# A nanobody against the helical face of an IclR effector domain

A threonine marks this site on a bacterial IclR-ED domain-containing protein. It sits just after a proline, where a loop turns into a helix, and offers a hydroxyl group, a methyl group and exposed backbone to a partner. Beside it, helices present leucines and an isoleucine among charged side chains. The binder is a nanobody of 118 residues, numbered sequentially rather than by an antibody scheme. Every structure and effect described here is predicted, and none rests on a binding measurement.

Target sequence: MISRIGSRAPAYCTAVGKALLSELPTEQVLELLKRIPLEKRTEMTITDPIKLLEELRITKERGYAVDNEEHEEGIKCYAALIRDYGGDVAGAISITGLCREFDRTEELKKPRTTLIKIAAEISRALGYANKERD

Starting nanobody: QVQLQESGGGLVQAGGSLRLSCAASAALSSNFVMGWYRQAPGKERAAAAAASYSGTTLAADSVKGRFTISRDNAKNTVYLQMNSLKPEDTAVYYCAADSGGPYFLAYWGQGTQVTVSS

Folding the sequences together gives this model.
Amino acid sequence: MISRIGSRAPAYCTAVGKALLSELPTEQVLELLKRIPLEKRTEMTITDPIKLLEELRITKERGYAVDNEEHEEGIKCYAALIRDYGGDVAGAISITGLCREFDRTEELKKPRTTLIKIAAEISRALGYANKERD
Amino acid sequence: QVQLQESGGGLVQAGGSLRLSCAASAALSSNFVMGWYRQAPGKERAAAAAASYSGTTLAADSVKGRFTISRDNAKNTVYLQMNSLKPEDTAVYYCAADSGGPYFLAYWGQGTQVTVSS
Repeated sequence: MISRIGSRAPAYCTAVGKALLSELPTEQVLELLKRIPLEKRTEMTITDPIKLLEELRITKERGYAVDNEEHEEGIKCYAALIRDYGGDVAGAISITGLCREFDRTEELKKPRTTLIKIAAEISRALGYANKERD
Repeated sequence: QVQLQESGGGLVQAGGSLRLSCAASAALSSNFVMGWYRQAPGKERAAAAAASYSGTTLAADSVKGRFTISRDNAKNTVYLQMNSLKPEDTAVYYCAADSGGPYFLAYWGQGTQVTVSS
């Protein structure tokens, strides 16, 4: 959990952070959530550890993470993971923008779909043979 | 393929107690977290409590101090002790087991009704 030291946005309320957390075994996440306070940043911040665990499960199942104004009011972010040839996380890519623009336009669906496609394409270029799943 | 079977639901008066059980049809590996979700009428399903194989537990803020999750690994069973029940605890309670990580597996039960009368 070194990635949260010095960060302006804790991992539990950012799209990239939640995407990375969703890759940890659930038992490890549960242990982490016992030690780390989930401080409120906005009215949308997930501050209940069990609800964050649920959010991470959903994130893993759908293949991308969402920061729905949780870090900063009015800002929405999507993130997807990039994997290397061994299936390990090699990185993440994200799209950030104003919530009102994401919620009102057809581009919200296109940027999210494009993000997922690009993450998959980069993963294949790194040698990942199995698509977004093990 | 693992199946989860809930039991112990029913009707109880406010202030009362119930104990829910959830048995897995086969042994789950030690990386599975077992837990309870609930869905009240007209509301989204929400996590209530979770327990790791090693005994670490979490509970939703709304039930802390009233609900206690415990787990018997030898019986592949998780329990939810529900004390000081309130009408707002009325919901269908679902058992779940989730491994997370790169080889994600998740199992869900069919649910058991808990009704708390005032």

In the starting model, the nanobody's CDR2 lies along the helix bearing target Glu27, Leu30, Glu31 and Lys34. CDR3 hydrogen-bonds to the threonine, Thr26, and reaches target Arg57, Lys60 and Glu61, while the framework meets target Asp48, Ile50 and Glu54. Every swap is in the nanobody, and each variant is built on and compared with the current lead, initially this starting design.

## CDR2 and the acidic side of the helix

With T56V in CDR2, predicted binding is essentially unchanged. Thr56 packs against target Leu30, Glu31 and Lys34 and hydrogen-bonds to Glu31. Valine, nearly the same shape, keeps the packing without the hydroxyl, which suggests that this bond contributes little. The swap is not kept.

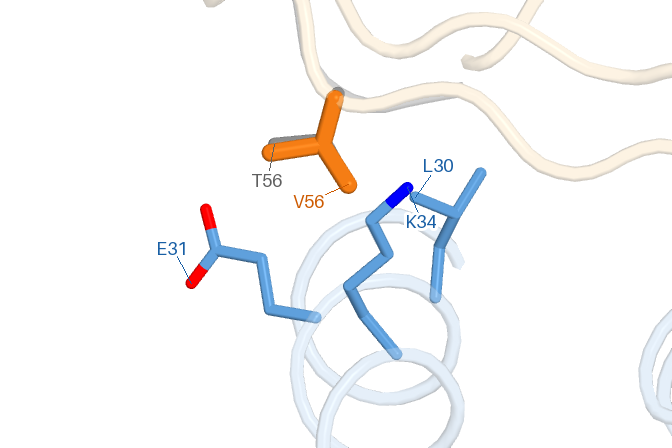
T56V beside target Leu30, Glu31 and Lys34, with the old side chain gray, the new one orange and target residues blue. Throughout, dashed lines are the polar contacts of just the one model drawn; the text goes by what most predictions agree on, which may be fewer bonds.

The nearby swap S54H is predicted to be neutral and is also set aside. Histidine rests against target Glu27 where serine hydrogen-bonded to it, apparently an even exchange.

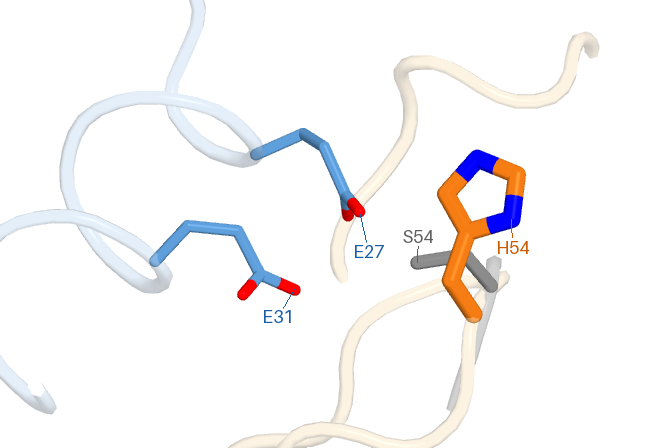
S54H with target Glu27 and Glu31.

Combining S54P with A97L, at the base of CDR3, is strongly disfavored by the calculation. The nanobody can no longer be placed reliably. Proline cannot donate the bond that Ser54 makes to target Glu27, and it constrains the backbone. Ala97 has no steady target contact, so leucine there might instead crowd the nanobody itself. Either swap could be responsible.

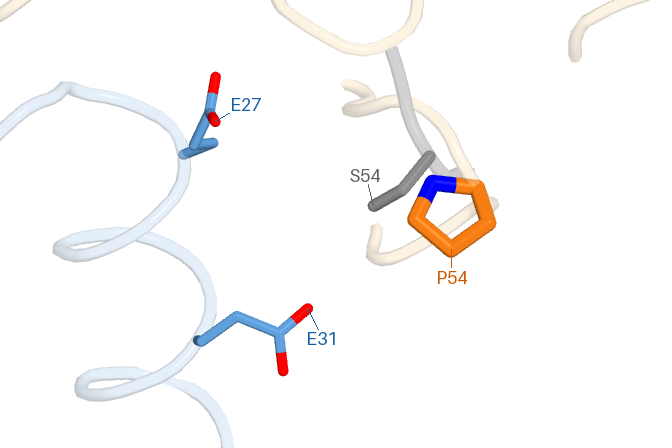
S54P with target Glu27 and Glu31.

## CDR3 and CDR1 around Thr26

The CDR3 pair S99L and G101D ranks far lower, with no dependable model of the complex. Both original residues bind through their main chain, Ser99 to the backbone of target Thr26, and Gly101 to the backbone of target Leu24 and to Lys60. Larger side chains may hinder so close an approach, though their separate effects are unknown.

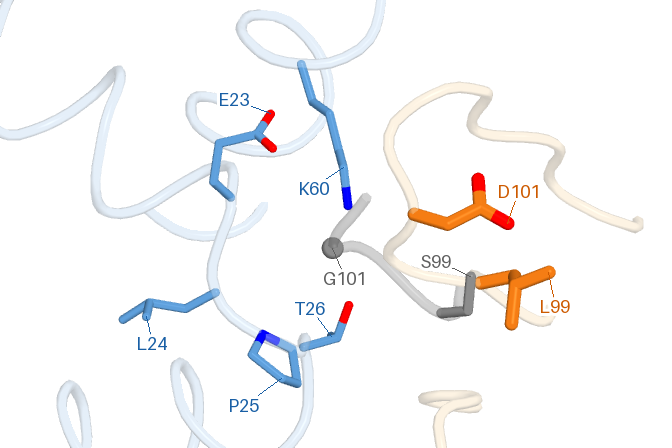
S99L and G101D with target Glu23, Leu24, Pro25, Thr26 and Lys60.

Predicted binding is reduced by A97I together with D98E, and the position of the nanobody is again uncertain. Asp98 hydrogen-bonds to target Thr26, and glutamate carries the same charge farther out. Isoleucine adds branched bulk at a position with no steady target contact. Without a reliable structure, the loss cannot be assigned to either.

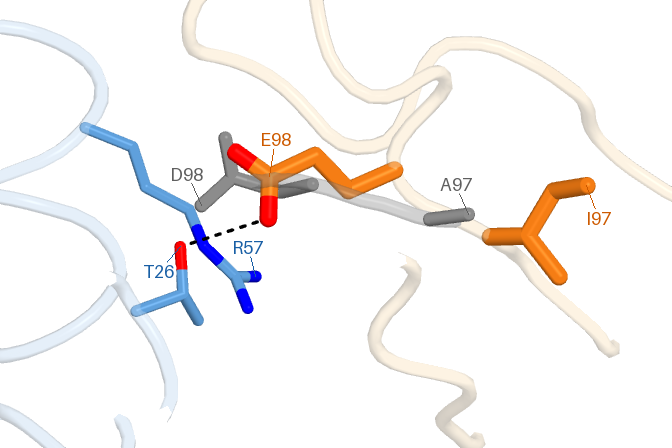
A97I and D98E with target Thr26 and Arg57.

In CDR1, S30D leaves the ranking about where it was. Serine and aspartate alike only graze target Glu27, probably too lightly for the added negative charge to matter.

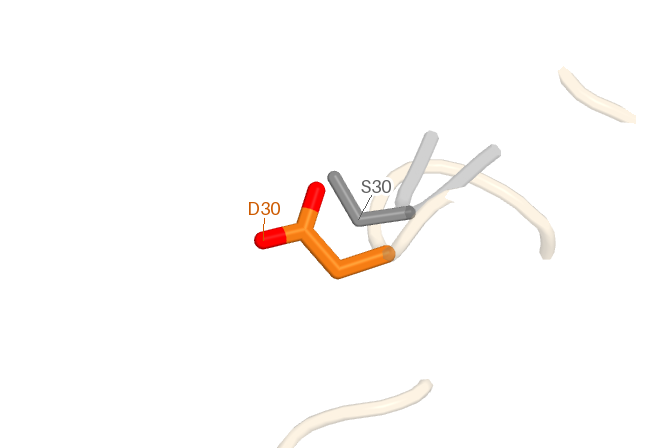
S30D, with no target residue near enough to be drawn.

The calculation is similarly indifferent to P102E in CDR3. Proline brushes target Glu23 and Lys60, whereas glutamate lies near the like-charged target Asp88. Nanobody Ser54 also gains a hydrogen bond to target Glu31, which may offset some repulsion. The starting design remains the current lead.

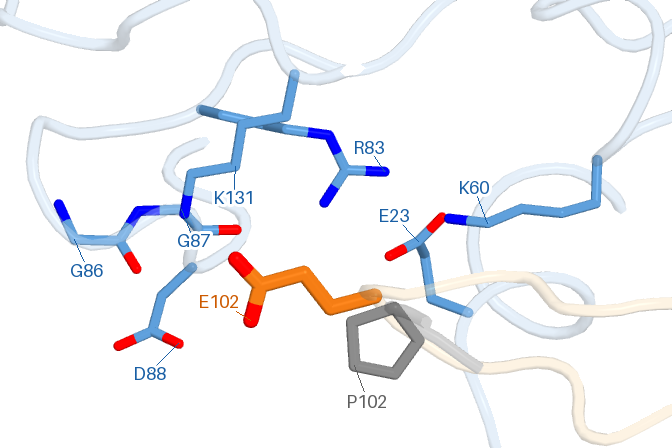
P102E amid target residues including Glu23, Lys60, Gly86, Gly87 and Asp88.

D98F, on its own, is predicted to stabilize the complex greatly and becomes the current lead. Aspartate's hydrogen bond to target Thr26 is given up, and the phenyl ring packs against target Leu53 and Arg57. Leucine and the long aliphatic stem of arginine offer a surface that suits an aromatic ring, which plausibly explains the gain.

Thr26 is not left without a partner, since nanobody Asn31 now hydrogen-bonds to its side chain and backbone. The adjustment also costs nanobody Val33 its packing on target Glu27 and Leu30, and nanobody Asp61 its backbone bond to target Asp48.

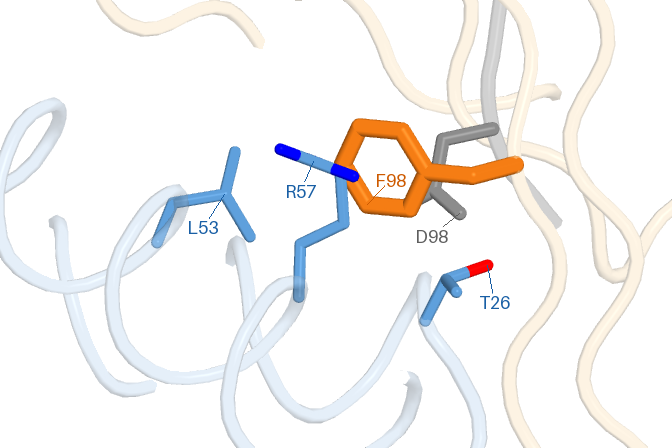
D98F with target Thr26, Leu53 and Arg57.

On this new background, S30R has no clear predicted effect and is not retained. Arginine, like the serine it replaces, only skims target Thr26. Position 30 thus accepts either charge, as expected at the rim of an interface.

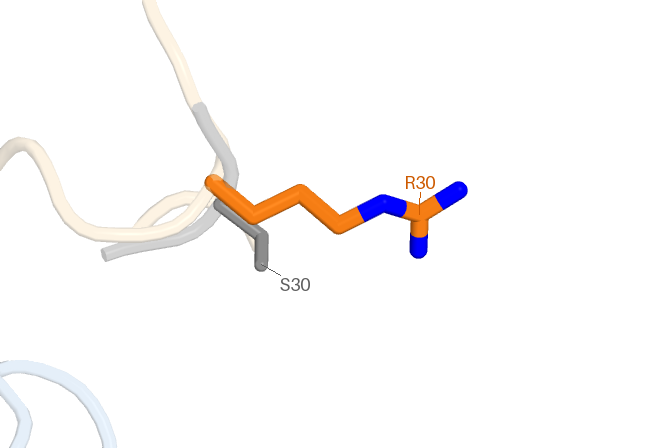
S30R, with no target residue within drawing range.

## CDR2 and the hydrophobic strip

Pairing S54H with T56K is predicted to be highly deleterious, and no well-defined complex emerges. In the current lead, Ser54 and Thr56 both hydrogen-bond to target Glu27, and Thr56 packs against target Leu30 and Lys34. Lysine might fit poorly against the leucine and be repelled by Lys34. Histidine alone was tolerated earlier, which casts suspicion on the lysine, but that result predates Phe98.

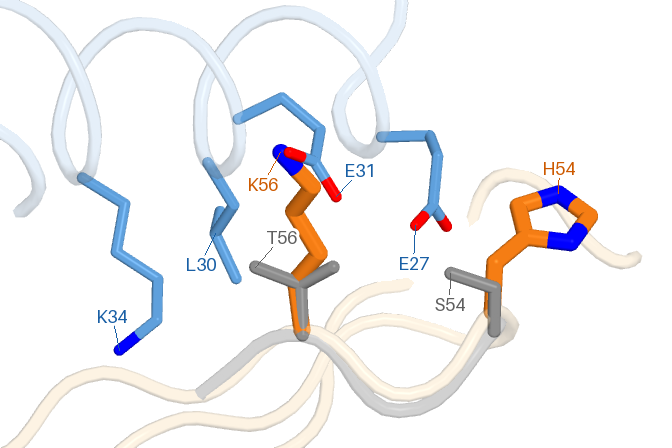
S54H and T56K laid onto the earlier design's pose, with target Glu27, Leu30, Glu31 and Lys34.

T56I with L58D also ranks far lower and leaves the binding mode unresolved. Nanobody Leu58 nestles among target Leu30, Leu33, Lys34, Pro49, Ile50 and Leu53, a largely nonpolar patch where a carboxylate would be costly to bury. Isoleucine removes the Thr56 bond to target Glu27 but retains a branched side chain. The aspartate is the likelier cause, although it is not tested alone.

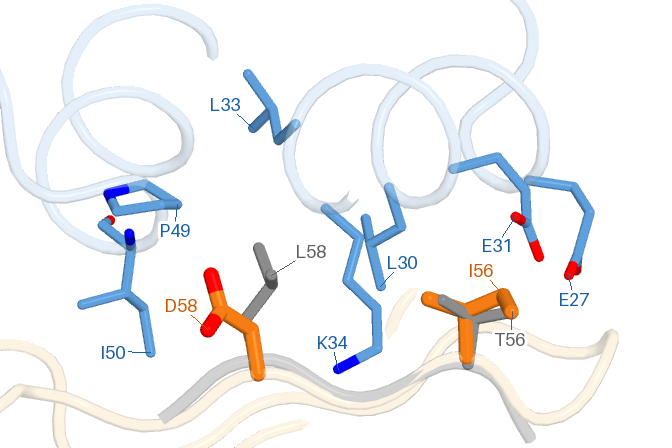
T56I and L58D placed on the earlier design's pose, with target Glu27, Leu30, Glu31, Leu33, Lys34, Pro49 and Ile50.

## CDR3 between the helices and loops

Predicted binding is sharply reduced by F98S with G101L, and neither new residue holds a steady target contact. The ring's packing on target Leu53 and Arg57 disappears, as do the Gly101 backbone bond to target Lys60 and the Asn31 bonds to target Thr26. Nanobody Val33, Ala60 and Asp61 gain contacts with target Leu30, Ile50 and Asp48, respectively, but these evidently do not compensate.

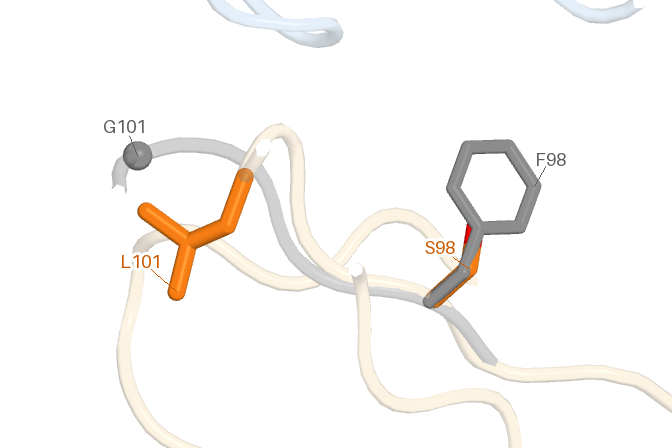
F98S and G101L, with the old binder laid onto the new pose and no target residue near enough to be drawn.

The calculation strongly disfavors G101Q with Y103A, even though Phe98 remains. Glutamine hydrogen-bonds to the backbone of target Glu23 and packs on Pro25, replacing glycine's backbone bond to target Lys60. Alanine loses tyrosine's faint contact with that lysine. Nanobody Val33 regains target Leu30, but Asn31 again lets go of target Thr26, suggesting that new local contacts come at the expense of the wider fit.

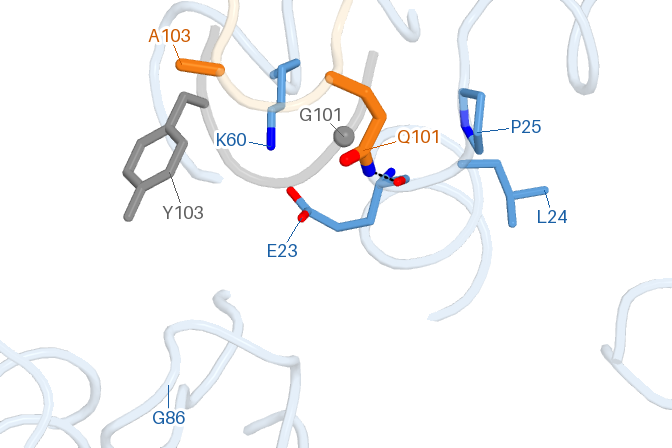
G101Q and Y103A with target Glu23, Leu24, Pro25, Lys60 and Gly86.

T56V combined with G100L ranks higher, and both swaps are carried forward. Gly100 has only glancing contacts, whereas leucine packs against target Thr26, Val29 and Leu56 and bonds to Thr26 through its backbone. Val56 gives up the hydrogen bond to target Glu27 and packs on target Leu30, Glu31 and Lys34.

Elsewhere, nanobody Gly101 gains a backbone bond to target Ser22, Val33 packs on target Leu30, and Trp108 meets target Arg57. Nanobody Tyr37 loses its bond to Arg57, and Ser52 its packing on target Glu27. Since T56V was neutral in the starting design, filling a nonpolar recess with Leu100 is the more probable source of the gain, though the backgrounds differ.

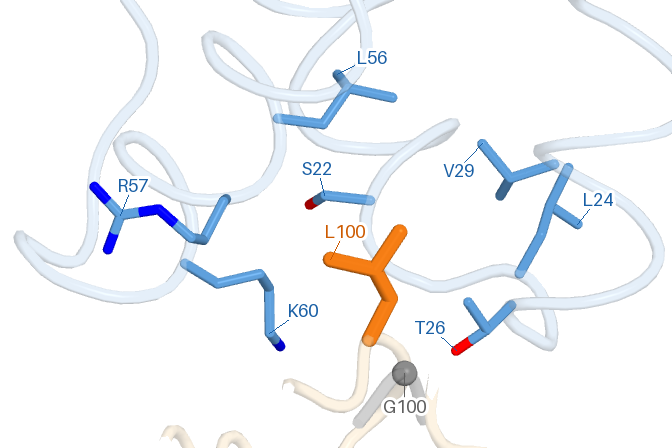
G100L with target Ser22, Leu24, Thr26, Val29, Leu56, Arg57 and Lys60.

S99T with P102R is predicted to be beneficial, and this variant becomes the current lead. Threonine, like serine, makes only slight contact with target Thr26. Where proline grazed target Glu23, Lys60 and Arg83, arginine hydrogen-bonds to the backbone of target Gly86 and packs on Gly87. Its long, hydrogen-donating side chain suits an exposed glycine loop next to the acidic Asp88. The new contacts point to the arginine, but a contribution from threonine cannot be excluded.

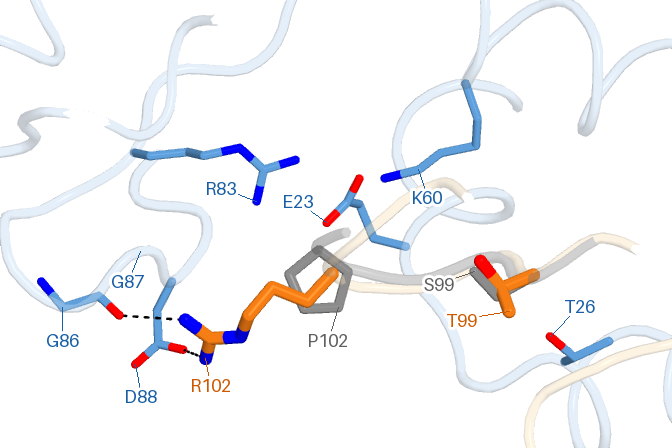
S99T and P102R with target Glu23, Thr26, Lys60, Arg83, Gly86, Gly87 and Asp88.

A59L with G101V is predicted to destabilize the complex and is not kept. At position 59 in CDR2, both residues lie at the fringe of target Asp48 and Ile50. Val101 packs on target Pro25 and keeps the bond to Lys60, but loses glycine's backbone bonds to target Ser22 and Leu24. Nanobody Asn31 also loses part of its bonding to target Thr26.

New bonds from nanobody Tyr37 to target Arg57 and from Leu100 to target Lys60 do not make up the difference, nor does relief of the like-charge contact between nanobody Arg45 and Arg57. Every replacement of Gly101 accompanies a loss, suggesting little room for a side chain, although each comes with a second swap.

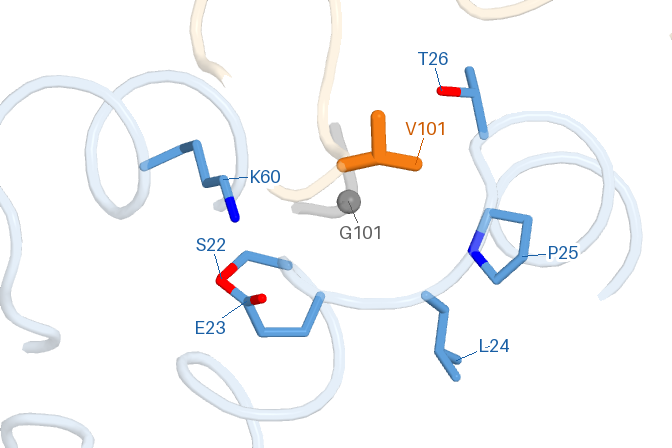
G101V with target Ser22, Glu23, Leu24, Pro25, Thr26 and Lys60.

The single swap F98L ranks lower. Leucine still packs on target Arg57 but no longer reaches target Leu53, and nanobody Leu58 loses its contact with Leu53 too. Hydrophobicity alone seems insufficient here, and the larger, flat ring appears better able to span both target residues.

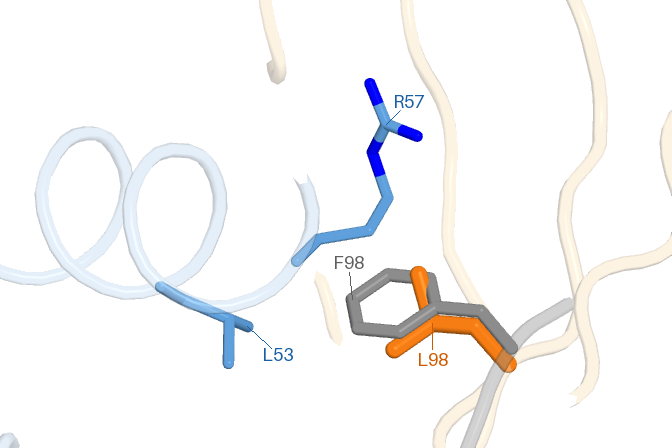
F98L with target Leu53 and Arg57.

## The assembled interface

The best design carries T56V, D98F, S99T, G100L and P102R. It ranks far higher than the starting nanobody, and its interface is predicted with confidence.

Final nanobody: QVQLQESGGGLVQAGGSLRLSCAASAALSSNFVMGWYRQAPGKERAAAAAASYSGVTLAADSVKGRFTISRDNAKNTVYLQMNSLKPEDTAVYYCAAFTLGRYFLAYWGQGTQVTVSS

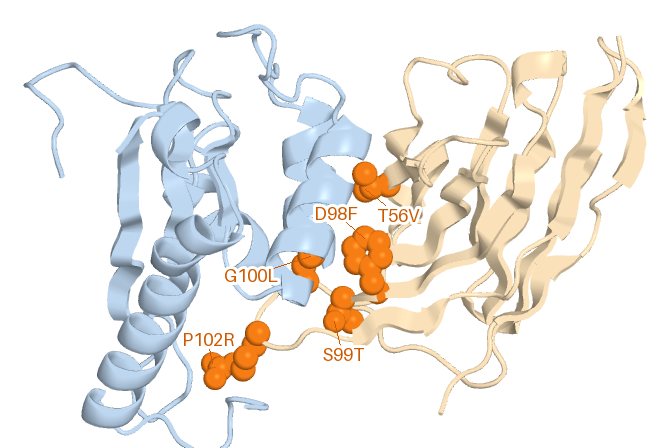
The whole final complex, with the target pale blue, the nanobody pale orange and side chains that differ from the start as orange spheres.

The predictions favor nonpolar side chains fitted to the target's helices. The clearest case is phenylalanine at nanobody position 98, spanning target Leu53 and Arg57. With less direct evidence, they favor leucine at 100 against target Val29 and Leu56, and leucine at 58 against target Leu33, Pro49, Ile50 and Leu53. A compact valine or threonine suits position 56, and nanobody Phe104, never varied, covers target Arg57, Lys60 and Glu61.

Around this core, the favored models satisfy polar groups. Nanobody Asn31 bonds to target Thr26, Ser52 and Ser54 to target Glu27, and Arg102 to the backbone of target Gly86. Glycine at 101 lets the main chain meet target Ser22, Leu24 and Lys60, while peripheral position 30 appears indifferent to charge.

The calculation disfavors replacing the ring at 98 with leucine or aspartate. On the weaker evidence of paired swaps, it also argues against any side chain at 101, charge at 56 or 58, proline at 54, and bulky residues at 97 or 99.